Q: The target is a bacterial four-helix bundle copper-binding protein: MMNAKLQSCIQACSNCAIVCQTCAAACLGEDDVKMMARCIKLDMDCADICQLAANFMARDSEYAADICRLCAQICRACGEECKKHEADHCQRCAEACMACAEECERMAG

The starting binder is: GPDEEDYTDEDIRELRRRYLANVERILASLESGRMRRLAKSPAMREAVEELRARYEGNKAQIEALLQ

Modelled complex:
């Protein structure tokens, strides 16, 4: 049903989605949460688009490449924001976002 | 200038509510019939359950903050 390139990208997007959601949850619980608001919003946007991209790829949608192109853009923006924060969950999120962006860029062509 | 921002306590409460709505949607997707059909091997089923447990934990953390 799915080839290896497609399966790899689906896995990267699924991982990125949970990592970004986990980072957002951690940020939402910080005492200084207002300083994290931009990070939180990008984490949530990134998690949303990554889950959507995984769903489109799993269905072999004709539009999977288009979604992946947008997903890569959002993942790079999220990763750049998360790099600014020293917390471990932000650094892990940045790494997952950059890895996912690379996979999505390959799918988009 | 623009200061410091601008996020009020109500803005933060709204972000927390939006987070919960988002997690509920993800959990529904993980429980769908399509996801169950994709998780054919025991290892894949365990991976899906691990993801579900992580999202449930995140949800509980934010629910506690909205008490």
């Amino acid at each position: 049903m799915m080839n290896a390139k497609l399966q790899s990208c689906i896995q990267a997007c699924s991982n990125c989605a949970i990592v970004c959601q986990t980072c957002a949850a951690a940020c939402l619980g910080e005492d200084d949460v207002k300083m994290m608001a931009r990070c939180i919003k990008l984490d949530m946007d990134c998690a949303d688009i990554c889950q959507l991209a995984a769903n489109f790829m799993a269905r072999d949608s004709e539009y999977a490449a288009d979604i992946c192109r947008l997903c890569a853009q959002i993942c790079r923006a999220c990763g750049e924001e998360c790099k600014k924060h020293e917390a471990d969950h932000c650094q892990r999120c940045a790494e997952a976002c950059m890895a996912c962006a690379e996979e999505c860029e390959r799918m988009a062509g | 200038g623009p200061d410091e921002e601008d996020y009020t306590d109500e803005d933060i409460r709204e972000l927390r509510r939006r987070y919960l709505a988002n997690v509920e949607r993800i959990l529904a997707s993980l429980e769908s019939g399509r996801m169950r059909r994709l998780a054919k091997s025991p290892a894949m089923r365990e991976a899906v359950e691990e993801l579900r447990a992580r999202y449930e934990g995140n949800k509980a953390q934010i629910e506690a903050l909205l008490q």

A: The structures and effects discussed here are a model's predictions, plausible but unmeasured.

Q: The first round makes D9->A and Y19->R in the binder's first helix. D9 forms a salt bridge with target K34. Y19 lies against target Q21, A24, A25, L28 and M44 and hydrogen-bonds to Q21's backbone. Is the variant predicted to bind more strongly?

A: No, it is predicted to bind more weakly, so the starting design remains the parent, the one we build on. The variant has no reliable placement. Losing the salt bridge or putting charge on a largely nonpolar patch could each be responsible.

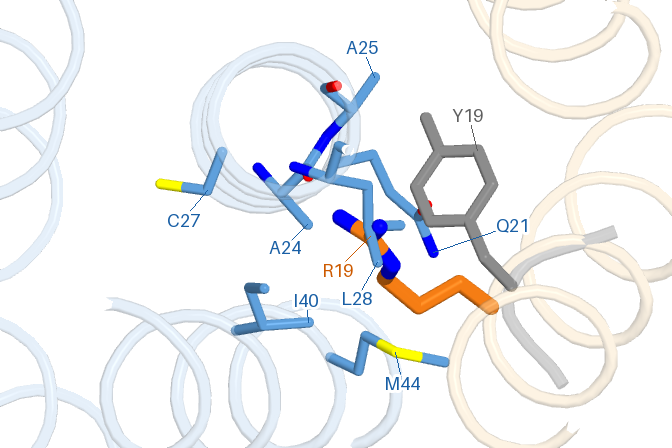
Y19->R is overlaid on the parent's pose near target Q21, A25 and L28, with the old side chain gray, the new one orange and target residues blue. Each close-up shows one of several predicted models, with close polar atoms joined by dashes; the description keeps to bonds found in a majority of the models.

Q: N22->R replaces a first-helix residue that hydrogen-bonds to target D48. I only have budget for improvements. Does it qualify?

A: It qualifies; predicted binding goes up, and this becomes the parent. R22 forms a salt bridge with D48 and rests against target Q21 and M44, while binder Y19 leaves M44. Longer reach may help, though these contacts don't establish the cause.

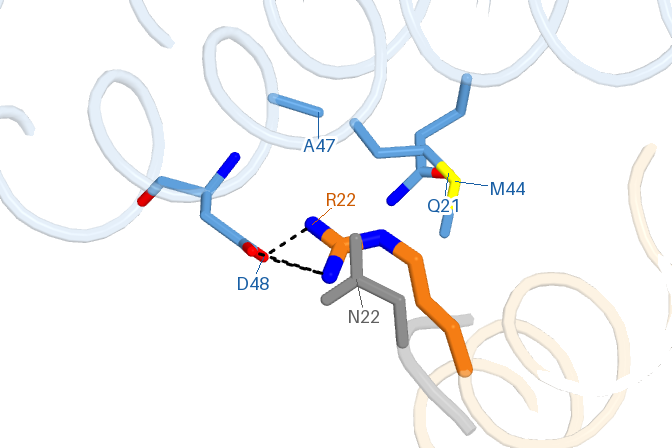
N22->R is shown with target Q21, M44 and D48.

Q: R16, in the first helix, touches target L28 and hydrogen-bonds to its backbone. Is R16->Y a poorer binder than the parent?

A: Yes, a far poorer one in the predictions, with no dependable pose, so it is dropped. Tyrosine's rigid ring probably cannot reproduce arginine's reach to that backbone.

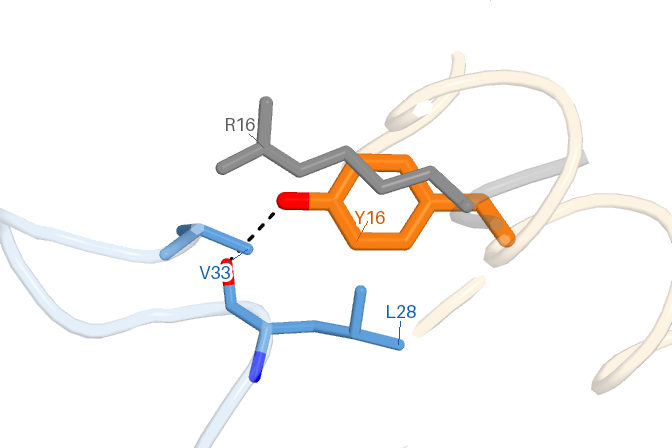
R16->Y is shown with target L28 and V33.

Q: R22->D replaces the arginine that meets target Q21, M44 and D48. Is it predicted to bind more strongly?

A: No, it appears comparable, and R22 stays. D22 puts a negative charge near target D48, which should be unfavorable. The contacts don't explain the tie, but it suggests the salt bridge is dispensable.

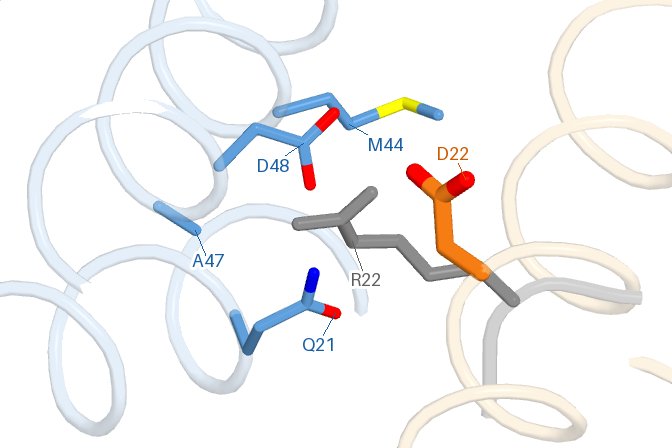
R22->D is shown with target Q21, M44 and D48.

Q: Y19->L removes the ring covering target Q21, A24, A25 and L28, along with its bond to Q21's backbone. Does it earn a place in my budget?

A: It doesn't; predicted binding goes down, and the pose is uncertain. Leucine is nonpolar but lacks a flat ring and a polar group, so greasiness alone seems insufficient here.

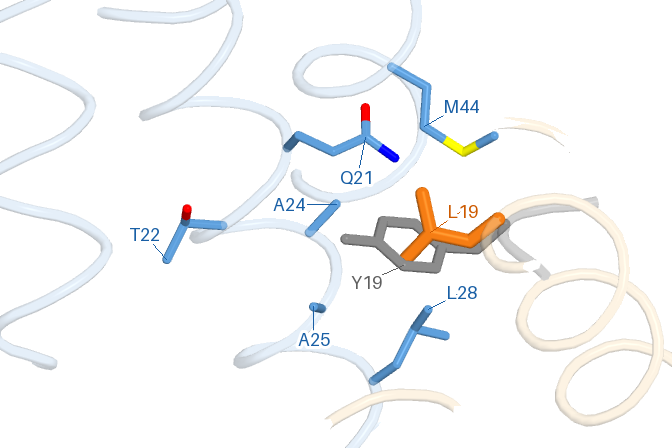
Y19->L is shown with target Q21, A24, A25 and L28.

Q: R16->M again replaces the arginine holding target L28 and its backbone. Is this a poorer binder than the parent?

A: Yes, it is predicted to be much poorer and cannot be placed reliably, so R16 stays. Methionine is long and flexible but cannot donate a side-chain hydrogen bond. Together with tyrosine's result, that suggests a need for both reach and a donor.

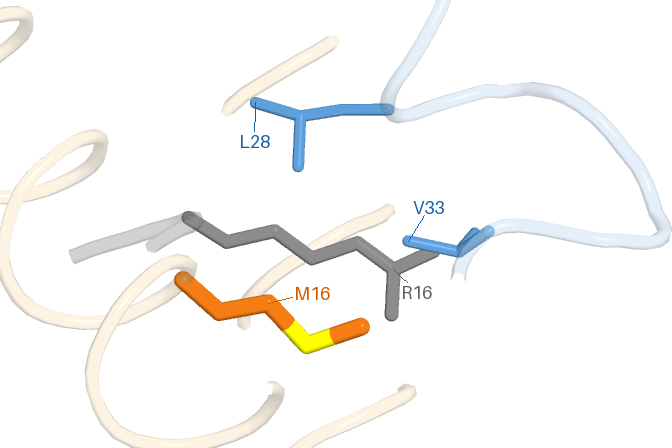
R16->M is shown with target L28 and V33.

Q: T8->W changes a loop residue that grazes target K34, and Y19->F removes the hydroxyl from the ring lying over target Q21, A24, A25 and L28. Is the pair predicted to bind more strongly?

A: No, it appears to bind far more weakly, with no settled pose, and is discarded. The lost hydroxyl or the bulk added to the loop could be to blame.

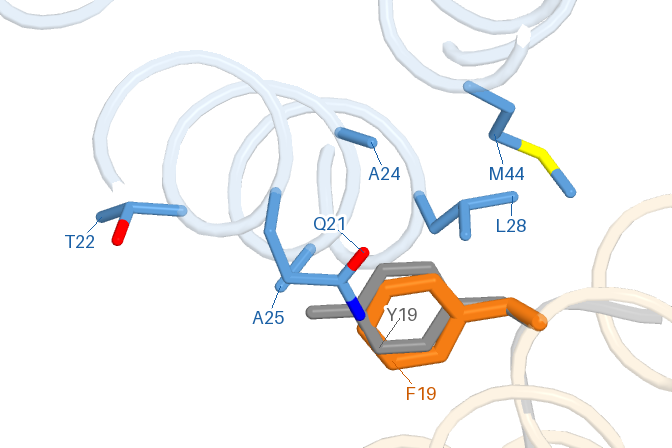
Y19->F is shown with target Q21, A24, A25 and L28.

Q: E4, in the opening loop, only brushes target K34 and M35. Does E4->P qualify as an improvement?

A: It qualifies; computed binding goes up, and P4 joins the parent. Proline rests on target M35. Its ring suits that nonpolar side chain and may also steady the loop.

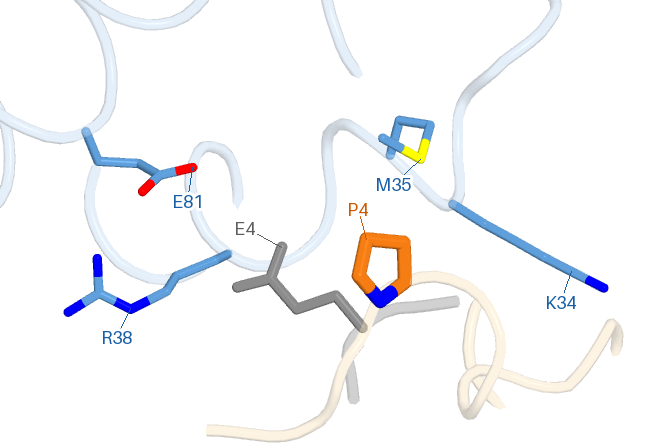
E4->P is shown with target K34, M35 and R38.

Q: Next come G1->S and N58->Q. G1 has no lasting target contact, while N58, in the third helix, touches target A25. Is this a poorer binder?

A: No, it is predicted to be better, and both are kept. S1 grazes target R38. Q58 still touches A25 and hydrogen-bonds to target T22, perhaps helped by its extra length. However, binder R54 loses target I18 and T22, and binder Q61 loses its bond to A25's backbone. Neither mutation can be credited alone.

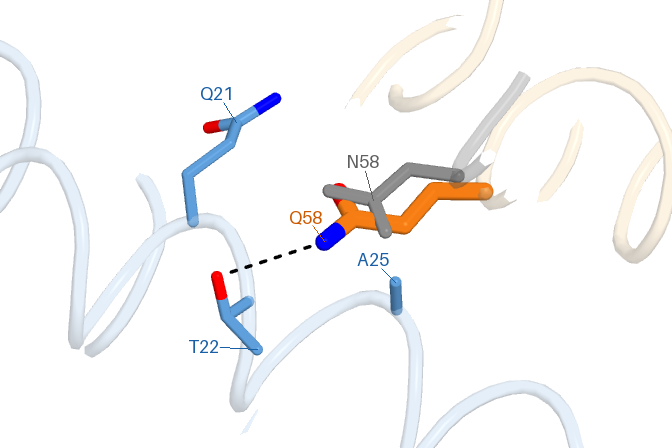
N58->Q is shown with target Q21, T22 and A25.

Q: Y19->H comes with I62->M. Y19 covers target Q21, A24, A25 and L28, and I62 meets A25 and L28 from the third helix. Is stronger binding predicted?

A: Yes, it appears stronger, making this the parent. Both new residues keep those contacts, and H19 hydrogen-bonds to target Q21's side chain and the backbones of Q21 and A25. Binder R54 regains target I18 and binder Q61 its backbone bond, while binder L15 leaves target A37. A compact polar ring plausibly suits the backbone exposed around small alanines, though methionine may share the credit.

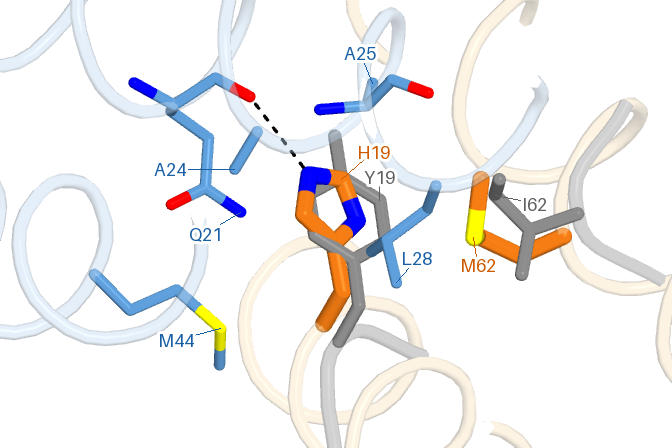
Y19->H and I62->M are shown with target Q21, A24, A25 and L28.

Q: T8 skims target K34, and I12, in the first helix, sits against target V33 and K34. Is T8->D with I12->W worth my budget?

A: It isn't; predicted binding falls sharply, and no trustworthy pose emerges. Tryptophan may be too large for isoleucine's place, but the new charge in the loop could also matter.

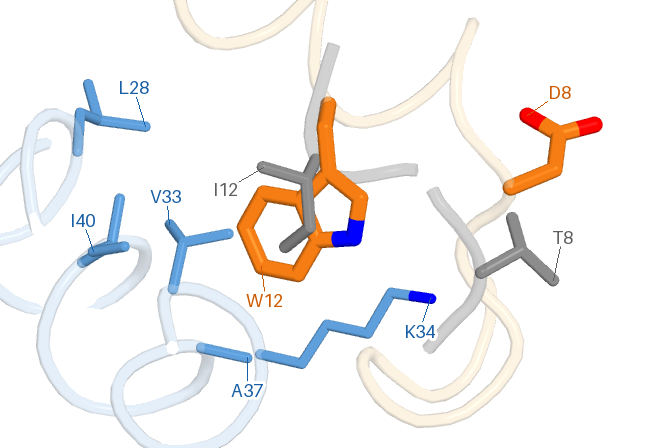
I12->W and T8->D are shown with target V33, K34 and A37.

Q: In the third helix, L51 contacts target I18, and L65 lightly touches target L28 and G29. Does L51->Y with L65->V make a poorer binder?

A: Yes, far poorer as modelled, so both leucines stay. Y51 still meets I18, but V65 has no stable contact. Binder L15 regains target A37, while binder H19 loses its packing against target Q21 and both backbone bonds. The pair may shift how the binder sits.

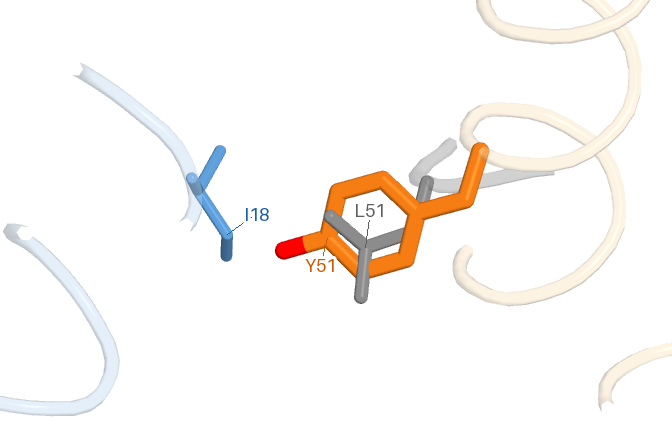
L51->Y is shown with target I18.

Q: M62 rests on target A25 and L28. Is M62->L predicted to bind more strongly?

A: No, it appears weaker, and M62 stays. L62 reaches only L28. Despite new contacts elsewhere with target M44 and G29, binder H19 loses two hydrogen bonds and binder R22 stops leaning on target Q21. Methionine's longer, unbranched chain probably fits this patch better.

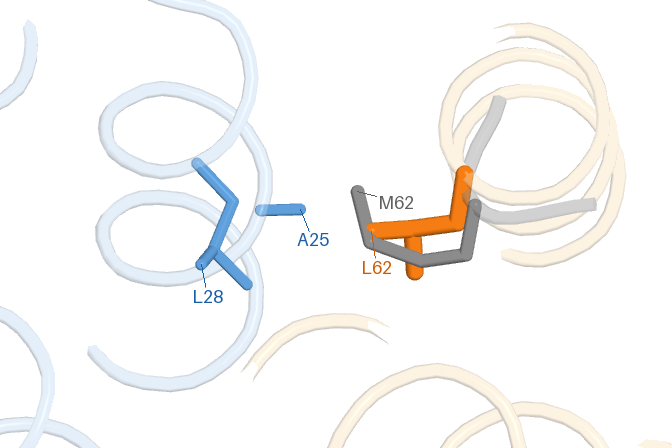
M62->L is shown with target A25 and L28.

Q: Q58 bonds to target T22 and touches A25, while M62 spans target A25 and L28. Does Q58->F with M62->I qualify?

A: It doesn't; expected binding drops steeply. F58 lies against target Q21 and T22 without the hydrogen bond, and I62 makes no lasting contact. Binder L65 settles onto target L28 and G29, but binder H19 loses contacts with target Q21 and A24. Either mutation could be unsettling this central patch.

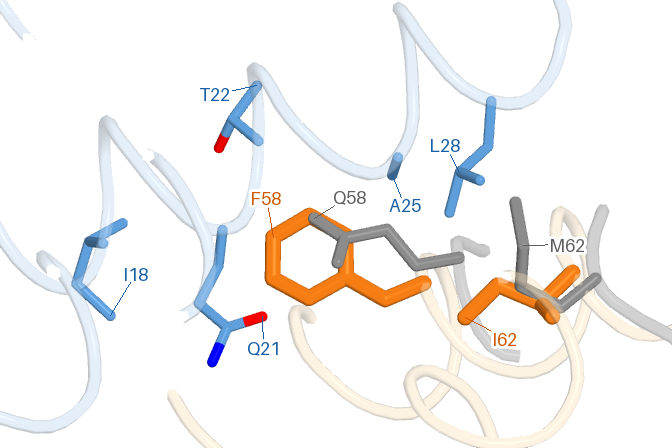
Q58->F and M62->I are shown with target Q21, T22, A25 and L28.

Q: Q67, at the binder's tail, has no regular target partner. Is Q67->A a poorer binder?

A: No, it is predicted to be equivalent, and the parent stands. A67 is likewise out of contact, which probably explains the tie.

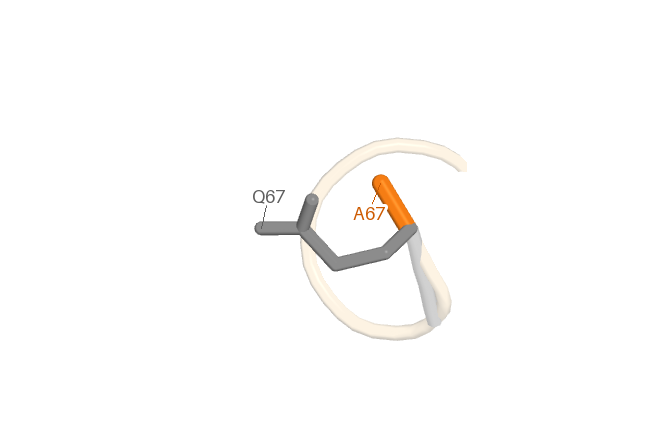
Q67->A is shown with no target residue near enough to draw.

Q: In the present parent, P4 only brushes target K34. Is P4->N predicted to bind more strongly?

A: No, it appears weaker, so P4 stays. N4 touches target K34, M35 and R38 and bonds to the backbones of the latter two. Yet binder Y7 loses its hydrogen bond to K34, and binder H19 its bond to target A25. A more flexible loop may gain local contacts at the expense of others.

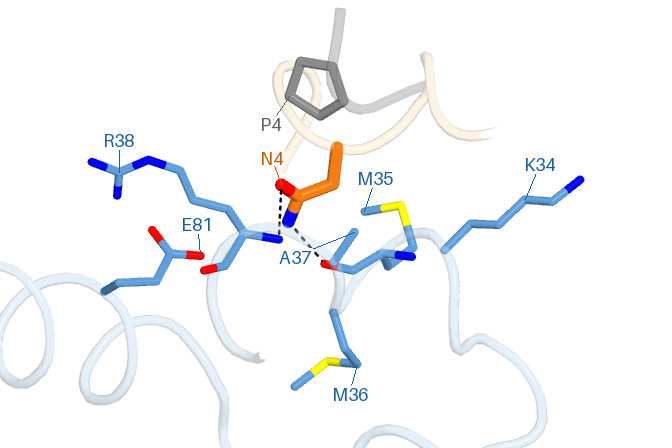
P4->N is shown with target K34, M35 and R38.

Q: L15, in the first helix, lies against target I40 and K41. Does L15->F make the budget?

A: It doesn't; predicted binding is flat. F15 keeps both contacts and adds target A37, while binder S1 bonds to target R38 and binder H19 reaches target M44. There seems to be room for a ring, but no reward for it.

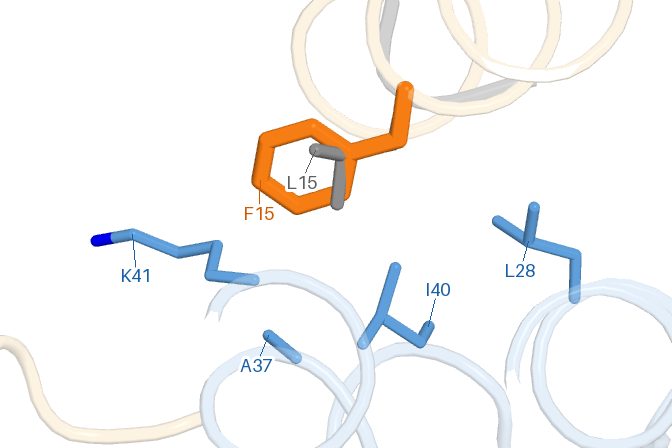
L15->F is shown with target A37, I40 and K41.

Q: R54, in the third helix, leans on target I18. Is R54->L a poorer binder?

A: No, it is predicted to be better and becomes the parent. L54 only skims target I18 and T22, so contacts don't explain the gain. Removing a flexible, charged side chain beside nonpolar I18 may help.

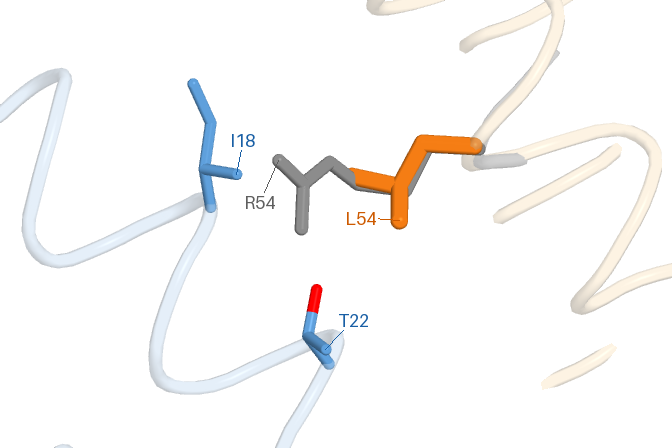
R54->L is shown with target I18 and T22.

Q: P4 now rests on target M35, and Q61, in the third helix, bonds to target A25's backbone. Is P4->W with Q61->V predicted to bind more strongly?

A: No, it appears weaker and is set aside. Neither new residue holds a target contact, although binder R22 gains packing against target D48. Losing proline's rigidity, glutamine's hydrogen bond or both could account for it.

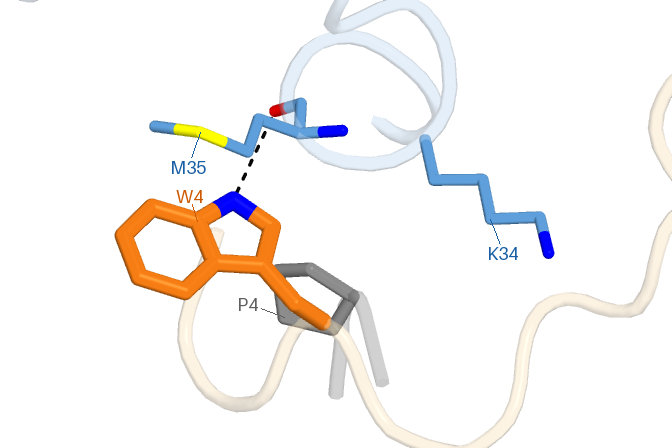
P4->W is shown with target K34 and M35.

Q: Which design comes out best overall?

A: The one carrying G1->S, E4->P, Y19->H, N22->R, R54->L, N58->Q and I62->M. It is predicted to bind far better than the start, with a confidently modelled interface.

Its sequence is: SPDPEDYTDEDIRELRRRHLARVERILASLESGRMRRLAKSPAMREAVEELRALYEGQKAQMEALLQ

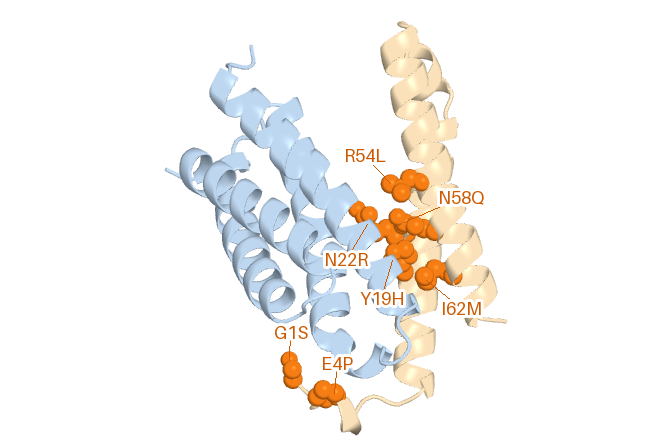
The final complex shows the target in pale blue and the binder in pale orange, with side chains that differ from the start as orange spheres.

Q: What does this target want from a binder?

A: The predictions favor covering target Q21, A24, A25 and L28 while hydrogen-bonding to the nearby backbone. On the binder, that means a long donor at 16, as in arginine, a ring able to hydrogen-bond at 19, and flexible methionine at 62. Glutamines at 58 and 61 bond to target T22 and A25, although they, like H19, were never assessed singly.

Around that center, binder Y7, D9, I12 and L15 provide packing and a salt bridge along the target's stretch from V33 to K41. Proline is favored at binder position 4 and leucine at 54, while 15 accepts leucine or phenylalanine and 22 tolerates either charge.

The predictions argue against replacing R16, putting a purely nonpolar residue at 19 or shortening M62. Bulky aromatics at 4, 8, 12, 51 and 58 also fare poorly, though always alongside a second mutation. Extra contacts alone promise little, especially when they cost existing backbone hydrogen bonds.